Reviewing an antibody Fv against the small subunit of exodeoxyribonuclease 7

The target is the exodeoxyribonuclease 7 small subunit from an unclassified planctomycete, and the binder is an antibody Fv made of a VH and a VL chain. All structures and binding outcomes described here are computed from models, and none has been tested by experiment. Residues are numbered sequentially along each chain shown, not by an antibody numbering scheme.

Target sequence: MADNNISSLSFEQAIKKLTDIVGKIENGQISLEQSLAQYEQGMELIKHCRAILQKAEKKIEEISKEKEK

Starting design: VH: QVQLQESGPGLVKPSETLSLTCTVSGYSNILFRPWGWIRQPPGKGLEWIGSITALEGAYYNPSLKTRVTISVDTSKNQFSLKLSSVTAADTAVYYCARDNYAILLALLFGTIAFGIWGQGTMVTVSS VL: QSALTQPPSASGSPGQSVTISCTGTSSDIGGYGYVSWYQQHPGKAPKLMIYEVSKRPSGVPDRFSGSKSGNTASLTVSGLQAEDEADYYCSSDESPFVPVFGGGTKLTVL

Folding the sequences together gives this model.
Amino acid sequence: MADNNISSLSFEQAIKKLTDIVGKIENGQISLEQSLAQYEQGMELIKHCRAILQKAEKKIEEISKEKEK
Amino acid sequence: QVQLQESGPGLVKPSETLSLTCTVSGYSNILFRPWGWIRQPPGKGLEWIGSITALEGAYYNPSLKTRVTISVDTSKNQFSLKLSSVTAADTAVYYCARDNYAILLALLFGTIAFGIWGQGTMVTVSS
Amino acid sequence: QSALTQPPSASGSPGQSVTISCTGTSSDIGGYGYVSWYQQHPGKAPKLMIYEVSKRPSGVPDRFSGSKSGNTASLTVSGLQAEDEADYYCSSDESPFVPVFGGGTKLTVL
Repeated sequence: MADNNISSLSFEQAIKKLTDIVGKIENGQISLEQSLAQYEQGMELIKHCRAILQKAEKKIEEISKEKEK
Repeated sequence: QVQLQESGPGLVKPSETLSLTCTVSGYSNILFRPWGWIRQPPGKGLEWIGSITALEGAYYNPSLKTRVTISVDTSKNQFSLKLSSVTAADTAVYYCARDNYAILLALLFGTIAFGIWGQGTMVTVSS
Repeated sequence: QSALTQPPSASGSPGQSVTISCTGTSSDIGGYGYVSWYQQHPGKAPKLMIYEVSKRPSGVPDRFSGSKSGNTASLTVSGLQAEDEADYYCSSDESPFVPVFGGGTKLTVL
């Protein structure tokens, strides 16, 4: 449930949250188990970021094809 | 201070397996960074061999892929290279290196830039 | 095993600027592939000088700069100094996590 809000994040919000996760893991102050949990949440954020970028790239492609016509 | 040190035999016979280890000191989060192996034949340029993340697996240079295995030993804070069926063409200085990005950022950007390197170890393939 | 194309050599006098090119394709440099540059003195390990096309790691002087346009990346070394004499390699990802190096450029300080 804690990661259900990922789908509502903007690209910039997701990047900020991902950066915070990386800082926690790299800091070394959390356990291995907690680091793996943070890593898994980071992977969900990456999937969300990629989905946003993929949608943007598809729209740019559509615009470019209309210009060629 | 993060330091990387290559170790292994400097002389390997043709058709045998080249085996190297990179020991990481000053950094305890080996799982959460990509690690790479790069080689340089004498007088020639750099060639990427492969990279590994303990959590997402290994990536290999397509020209070497059938002969290369990279692995991580988290308990020893080490990662290793095995290159099978070596020939004289595999004579080179071998470097280990750490990606400049933590794994999550590397995955996001889809890129590797090696920010920290070992000193390199010369491996000669000769009978 | 695709390669990025660099001139085999470049030269300049102390205090001058020198630009080293690195040409790839639309699949790497010309696309969204980032570019890195490495400096290597004889007998030493490479050192990362530029990443993300134009960013410098801590400790790299600002006289080293990077850029790209189309399929070509450039490393510019301004205020050339004797210690800049080295080999320089570019790198870019031909696909995610699959970096490729250029052939290298020997920079000579005259």

The first variant makes one change, VH T53S, in CDR-H2. Thr53 has no steady contact with the target, and the change simply trims a methyl group while keeping the hydroxyl. The variant is predicted to bind more tightly than the starting design, so T53S is kept and this becomes the reference. Ser53 still makes no steady contact. Nearby in the model, VH Ala102 moves its packing from target Glu26 to target Val22, a better match for a small nonpolar side chain, but the contacts do not show how residue 53 would cause this.

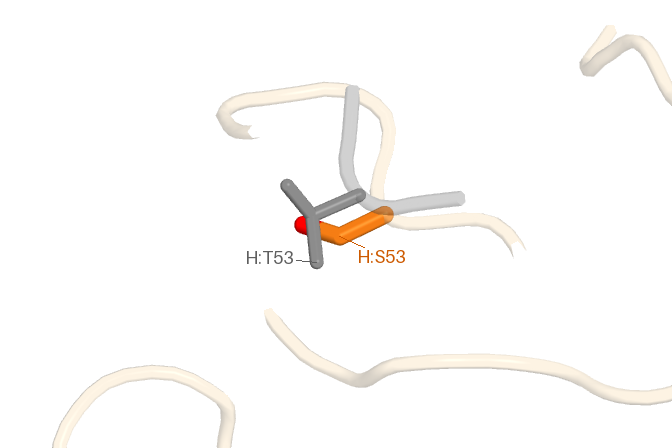
Close-up of VH T53S, with the old side chain in gray and the new one in orange; target residues are colored blue in these views, but none is close enough to be drawn here. Throughout, dashed lines are the polar contacts of just the one model drawn; the text follows the consensus of the predictions, so the two can differ.

Next comes VH I112F, late in CDR-H3. Ile112 does not touch the target steadily, so the change swaps a branched aliphatic side chain for a larger aromatic one away from the contact surface. Predicted binding is improved, and I112F joins T53S in the reference. Phe112 makes no steady target contact either. VH Glu56 now packs against target Tyr39 as well as hydrogen-bonding to it, while VH Tyr27 no longer packs on target Glu26. These small shifts do not explain the gain; a bulkier side chain may support the loop from within, but that is only an inference.

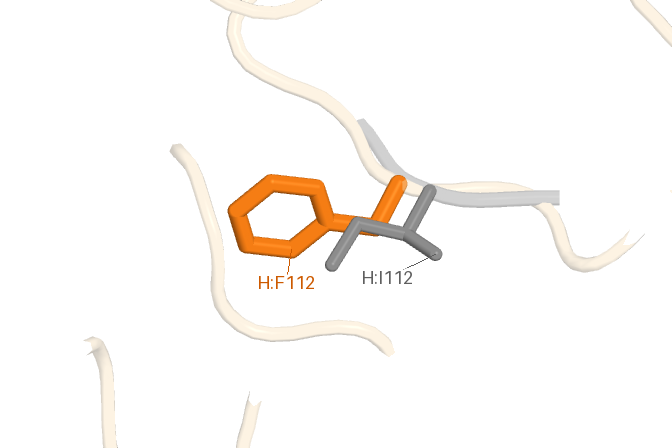
Close-up of VH I112F, with no target residue close enough to be drawn.

VH L107K changes a residue in the middle of CDR-H3. In the reference, Leu107 packs on target Met43 and Ile46, and its backbone hydrogen-bonds to target Arg50. With lysine there, the modelled interaction gets much weaker, and the reference stays as it was. Lys107 keeps the backbone bond and the packing on Met43 but loses Ile46. VH Leu108 moves from Leu18 to Ile46, and Glu56 stops packing on Tyr39. The likely problem is a positive charge placed among nonpolar side chains and close to the positively charged Arg50.

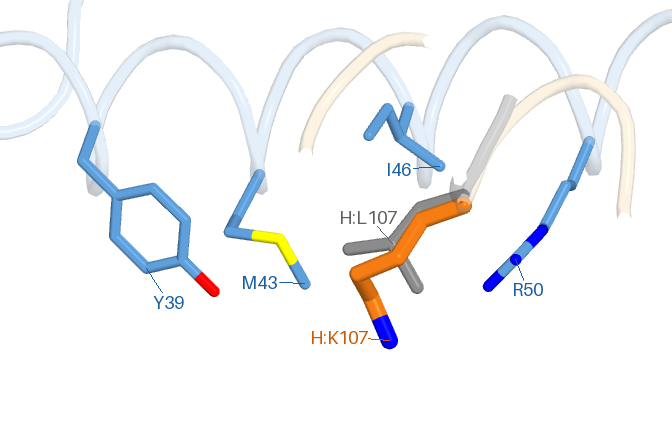
Close-up of VH L107K, with target Tyr39, Met43, Ile46 and Arg50 drawn.

The same position then takes the opposite charge in VH L107D, again replacing the leucine that rests on Met43 and Ile46. The change is predicted to be severely damaging, and the reference is retained. The model no longer settles on a reliable way of docking, so no contacts can be read for Asp107. A negative charge might have been expected to suit Arg50, yet both charged residues fare badly here. That fits a site where losing nonpolar character costs more than any charge pairing returns.

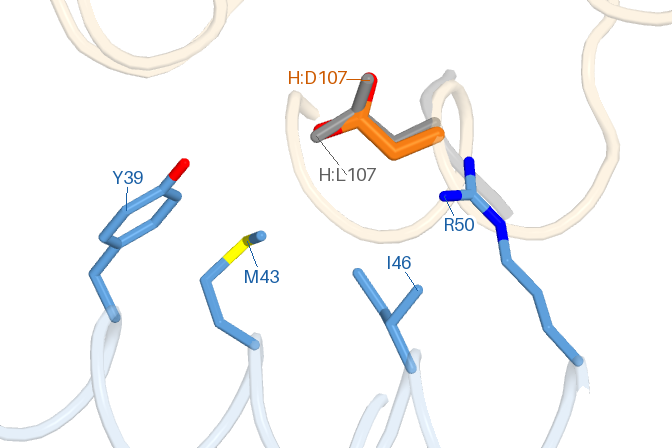
Close-up of VH L107D, with target Tyr39, Met43, Ile46 and Arg50 drawn.

Two changes arrive together in the next variant, VH F32G/A102L. Phe32, in CDR-H1, packs across target Ile25, Leu32, Ser35, Leu36 and Tyr39; Ala102, in CDR-H3, packs on Val22. One change removes a large aromatic side chain, and the other enlarges a small one. The pair underperforms the reference in silico by a wide margin and is not carried forward. Its binding arrangement is not reliably predicted. Losing the whole Phe32 side chain is a plausible cause, but the pair alone cannot separate that from the added bulk at 102.

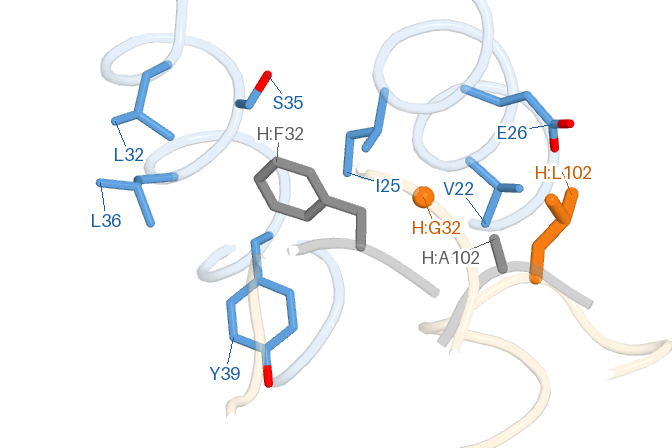
Close-up of VH F32G/A102L, with target Val22, Ile25, Glu26, Leu32, Ser35, Leu36 and Tyr39 drawn.

VH F32M changes Phe32 alone, replacing the ring with a flexible side chain that is still nonpolar and fairly long. It too is predicted to bind far more weakly than the reference, which does not change. Once more the model gives no dependable placement on the target. Since methionine keeps much of the size and greasiness, the result suggests that the flat, rigid aromatic ring itself matters at this position.

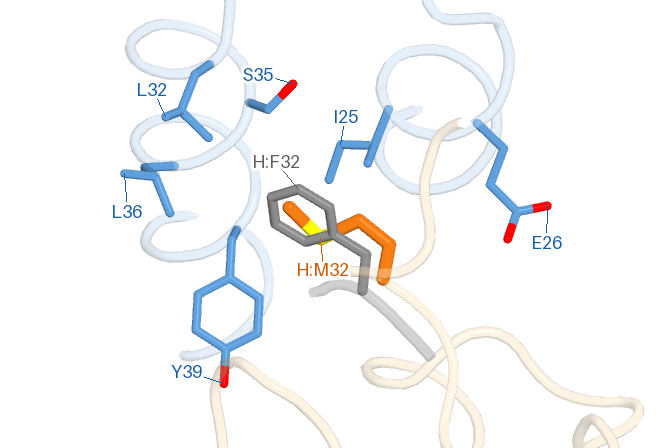
Close-up of VH F32M, with target Ile25, Glu26, Leu32, Ser35, Leu36 and Tyr39 drawn.

Attention moves to the light chain with VL F97W, in CDR-L3. Phe97 sits at the rim of the interface and only grazes target Arg50. The change trades one aromatic side chain for a larger one. Predicted binding is reduced, clearly though not drastically, so phenylalanine stays in the reference. Trp97 makes the same marginal contact with Arg50. The extra bulk therefore gains nothing visible, and it may fit less comfortably, although the contacts do not show where.

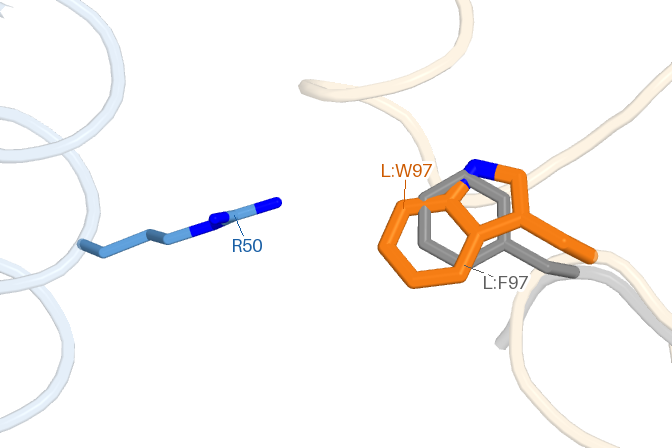
Close-up of VL F97W, with target Arg50 drawn.

The next variant spans both chains: VH I103L in CDR-H3 and VL G30R in CDR-L1. VH Ile103 packs on target Tyr39, while VL Gly30 has no steady contact with the target. One change rearranges a nonpolar side chain of the same size; the other adds a long, positively charged one. Together they outperform the reference in silico, and both are carried into the new reference. Leu103 still packs on Tyr39, and Arg30 still makes no steady target contact. The contacts do not explain the gain, and neither change can be given the credit by itself.

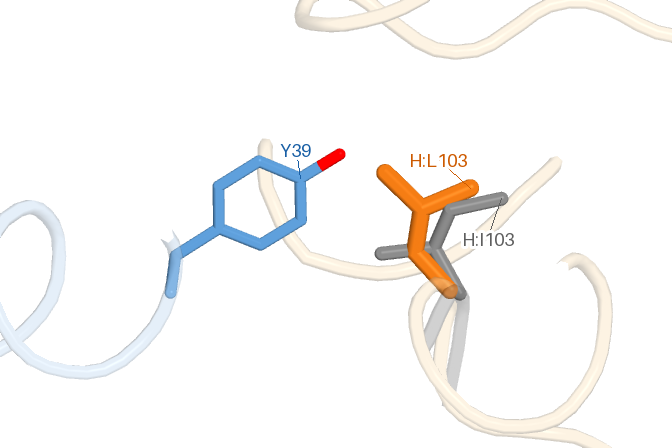
Close-up of VH I103L, with target Tyr39 drawn.

VH L103E returns to the residue just altered, replacing the leucine that lies against target Tyr39 with a negatively charged side chain. The modelled interaction gets far weaker, and Leu103 is retained. Glu103 still packs on Tyr39, so proximity is not what is missing. Elsewhere, VH Tyr27 loses its hydrogen bond to target Glu26, and VH Leu108 loses its packing on Ile15. A likely reason is that a charged group is poorly served beside the Tyr39 ring, where isoleucine and leucine are both accepted.

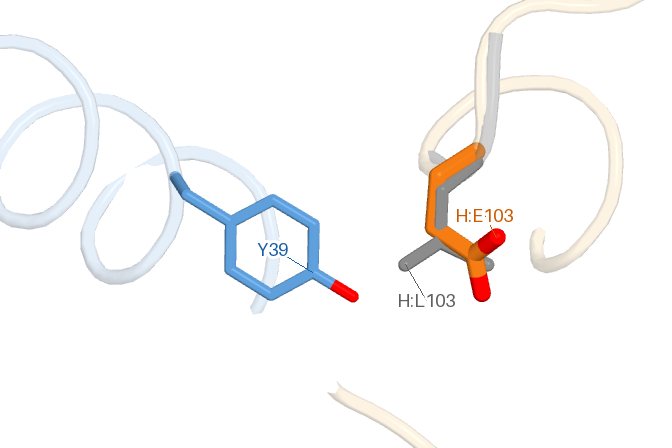
Close-up of VH L103E, with target Tyr39 drawn.

Leu104, also in CDR-H3, reaches between the target's helices and packs on Leu18, Val22, Tyr39, Gly42, Met43 and Ile46. VH L104Q gives it a polar amide of broadly similar length. The variant is predicted to bind more weakly than the reference, which keeps its leucine. Gln104 holds on to Leu18, Tyr39, Gly42 and Ile46 and gains a hydrogen bond to the backbone of Tyr39, but it loses Val22 and Met43. The new bond apparently does not repay the cost of burying a polar group in a nonpolar pocket.

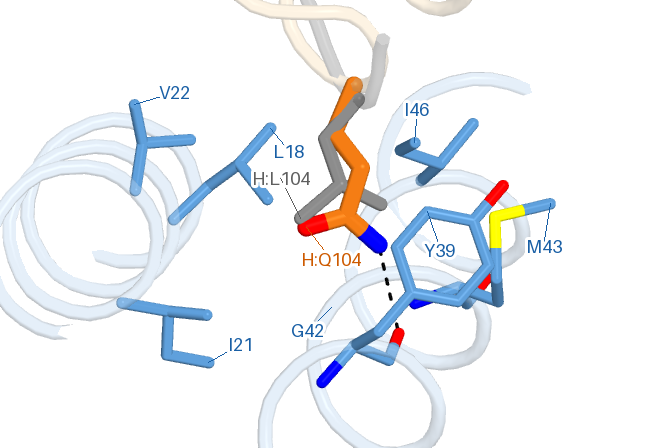
Close-up of VH L104Q, with target Leu18, Ile21, Val22, Tyr39, Gly42, Met43 and Ile46 drawn.

At the neighboring position, VH L105F exchanges a leucine that packs on target Val22 for a larger aromatic residue. Predicted binding is essentially unchanged, and the reference keeps leucine. Phe105 reaches further, touching Leu18 and Thr19 as well as Val22. In return, VH Leu108 gives up its packing on Ile15 and Leu18. The two effects may roughly cancel: the larger side chain wins surface for itself while its neighbor loses some.

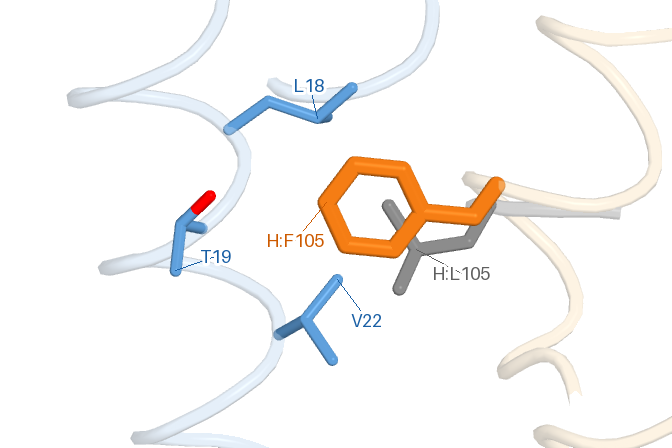
Close-up of VH L105F, with target Leu18, Thr19 and Val22 drawn.

VL Y32M, in CDR-L1, replaces an aromatic residue that has no steady contact with the target. The change is predicted to be tolerated, with binding about level with the reference, which is left as it is. Met32 makes no steady contact either. Losing a ring has little predicted effect here, in keeping with a position that takes no direct part in the interface.

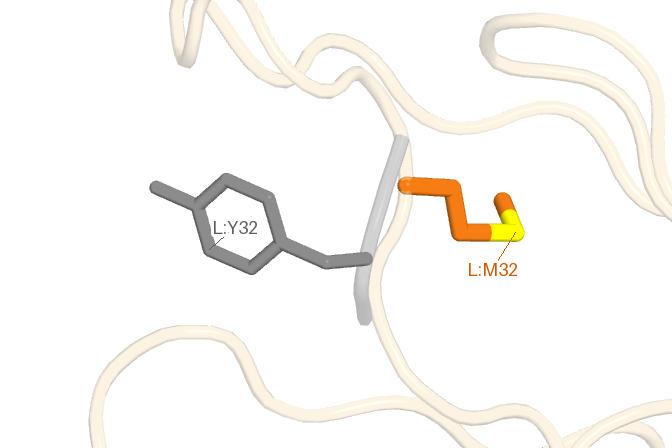
Close-up of VL Y32M, with the old binder laid onto the new pose and no target residue close enough to be drawn.

The variant VH L104R/F109M alters two CDR-H3 residues. Leu104 fills the pocket lined by Leu18, Val22, Tyr39, Gly42, Met43 and Ile46, whereas Phe109 only brushes Arg50. Predicted binding is greatly reduced, and neither change is adopted. The model does not find a dependable docked arrangement. A long, positively charged side chain is a poor match for the nonpolar pocket around 104, which makes L104R the likelier culprit, but the share owed to F109M is not isolated.

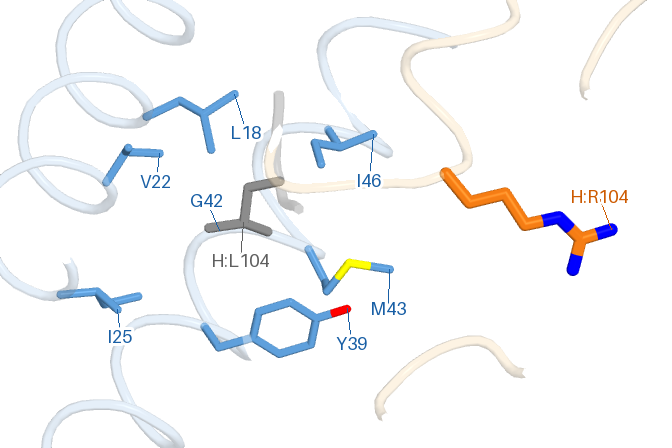
Close-up of VH L104R, with the variant laid onto the earlier design's pose and target Leu18, Val22, Ile25, Tyr39, Gly42, Met43 and Ile46 drawn.

VH E56W, in CDR-H2, replaces a charged residue that hydrogen-bonds to target Tyr39 with a large aromatic one. The variant is predicted to bind much more weakly, so Glu56 stays. Trp56 packs on target Met43 instead, and the bond to Tyr39 disappears. VH Leu108 also loses Ile15. The added nonpolar contact does not appear to make up for the lost polar partner, and the bulk of tryptophan may disturb its surroundings.

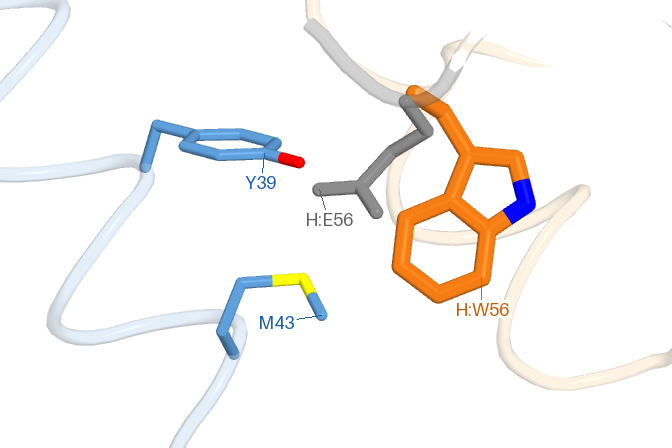
Close-up of VH E56W, with target Tyr39 and Met43 drawn.

VL G31S adds a small hydroxyl-bearing side chain in CDR-L1, next to Arg30. Gly31 has no steady contact with the target. Measured against the reference, predicted binding is unchanged, and glycine is kept. Ser31 does not reach the target steadily either, so a minor change away from the contact surface plausibly has little to act on.

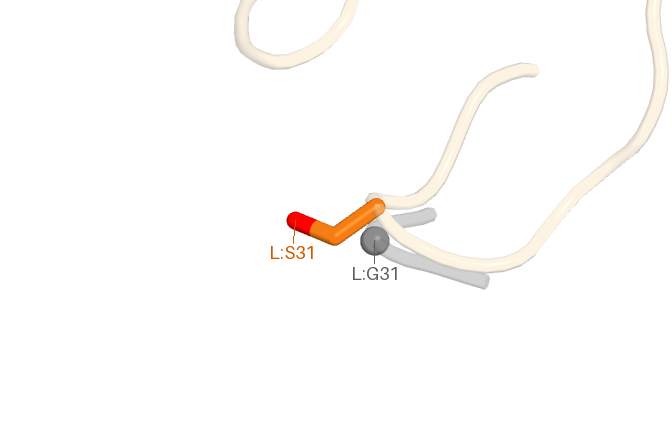
Close-up of VL G31S, with no target residue close enough to be drawn.

VH L104V/L108G shortens two CDR-H3 leucines at once. Leu104 occupies the pocket already described; Leu108 packs on target Ile15, Leu18, Ile46 and Cys49, and its backbone hydrogen-bonds to Arg50. The pair is predicted to be highly damaging, and both leucines remain in the reference. No trustworthy placement on the target emerges. Both changes remove nonpolar bulk, and glycine removes the side chain altogether, so lost packing is a reasonable explanation, though the variant cannot divide the blame.

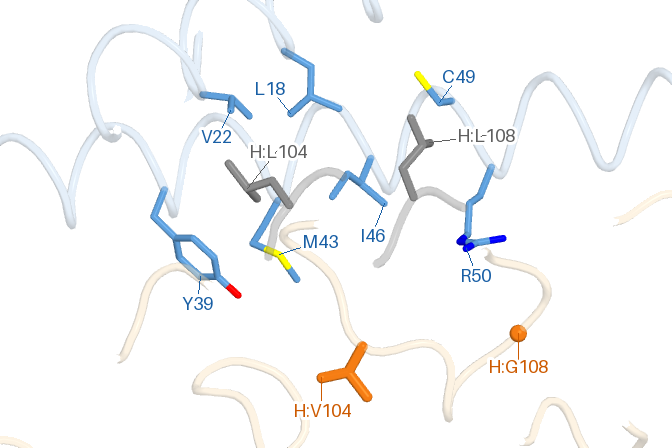
Close-up of VH L104V/L108G, with the variant laid onto the earlier design's pose and target Leu18, Val22, Tyr39, Met43, Ile46, Cys49 and Arg50 drawn.

VH A113T, near the end of CDR-H3, replaces a small residue that has no steady target contact with a slightly larger, polar one. The variant performs on a par with the reference in its predicted binding, and alanine is kept. Thr113 remains out of steady contact, so the model offers no direct route by which the added hydroxyl would help or harm.

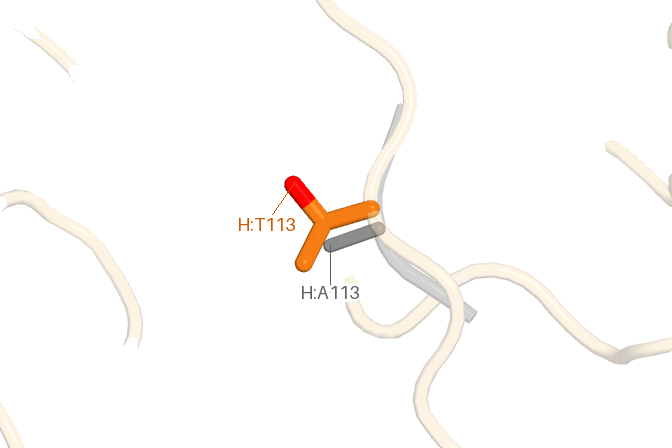
Close-up of VH A113T, with no target residue close enough to be drawn.

VH L104M/F109I pairs a nonpolar replacement in the central pocket with an aliphatic one at its edge. Leu104 has the broad packing noted earlier, and Phe109 barely reaches Arg50. The variant underperforms the reference in silico, by a plain margin, and is not adopted. Met104 keeps Leu18, Val22, Tyr39, Gly42 and Ile46 but loses Met43, while Ile109 touches Arg50 as lightly as before. Methionine may fill the pocket less well than leucine, but the change at 109 could also contribute.

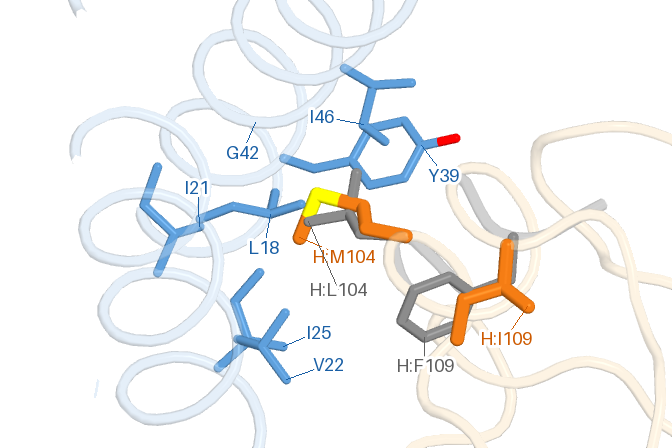
Close-up of VH L104M/F109I, with target Leu18, Ile21, Val22, Tyr39, Gly42 and Ile46 drawn, along with Ile25.

The best design overall is therefore the one carrying VH T53S, I112F and I103L with VL G30R. It is predicted to bind far more tightly than the starting design.

Final design: VH: QVQLQESGPGLVKPSETLSLTCTVSGYSNILFRPWGWIRQPPGKGLEWIGSISALEGAYYNPSLKTRVTISVDTSKNQFSLKLSSVTAADTAVYYCARDNYALLLALLFGTFAFGIWGQGTMVTVSS VL: QSALTQPPSASGSPGQSVTISCTGTSSDIRGYGYVSWYQQHPGKAPKLMIYEVSKRPSGVPDRFSGSKSGNTASLTVSGLQAEDEADYYCSSDESPFVPVFGGGTKLTVL

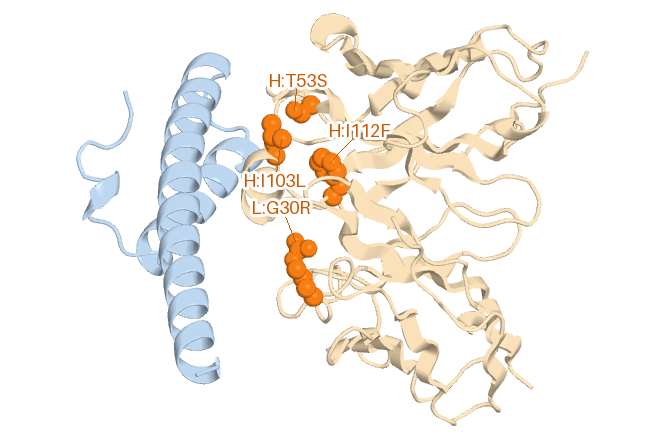
The whole final complex, with the target in pale blue, the binder in pale orange, and the side chains that differ from the start shown as orange spheres.

The predictions favor a binder that presents a nonpolar CDR-H3 to the groove between the target's helices. VH 104 is its center, and leucine is the best residue seen there: glutamine does worse alone, and arginine, valine and methionine do worse in company with other changes. VH 107 also favors leucine, with either charge strongly disfavored. VH 103 accepts isoleucine or leucine against Tyr39 but not glutamate. VH 105 tolerates leucine or phenylalanine. Leucine at VH 108 packs widely and looks worth keeping, although its removal is seen only alongside a change at 104.

CDR-H1 and CDR-H2 supply the rest. VH 32 favors phenylalanine; methionine fails there alone, and glycine fails in a pair. VH 56 favors glutamate, which bonds to Tyr39, over tryptophan. In the final model, VH Arg33 forms a salt bridge with Glu26, Tyr27 hydrogen-bonds to the same residue, Asn29 hydrogen-bonds to the backbone of Ile25, and Leu55 packs on Leu36 and Tyr39. None of these four is varied here, so keeping them is prudent rather than proven.

Positions away from the target are more forgiving but not irrelevant. VL 31, VL 32 and VH 113 tolerate their changes, while VH T53S and I112F each improve the prediction without touching the target, for reasons the contacts leave open. At the rim, VL 97 favors phenylalanine over tryptophan. Above all, the predictions advise against putting charge into the nonpolar groove, giving up the aromatic ring at VH 32, or assuming that a larger side chain or an extra contact will bring tighter binding.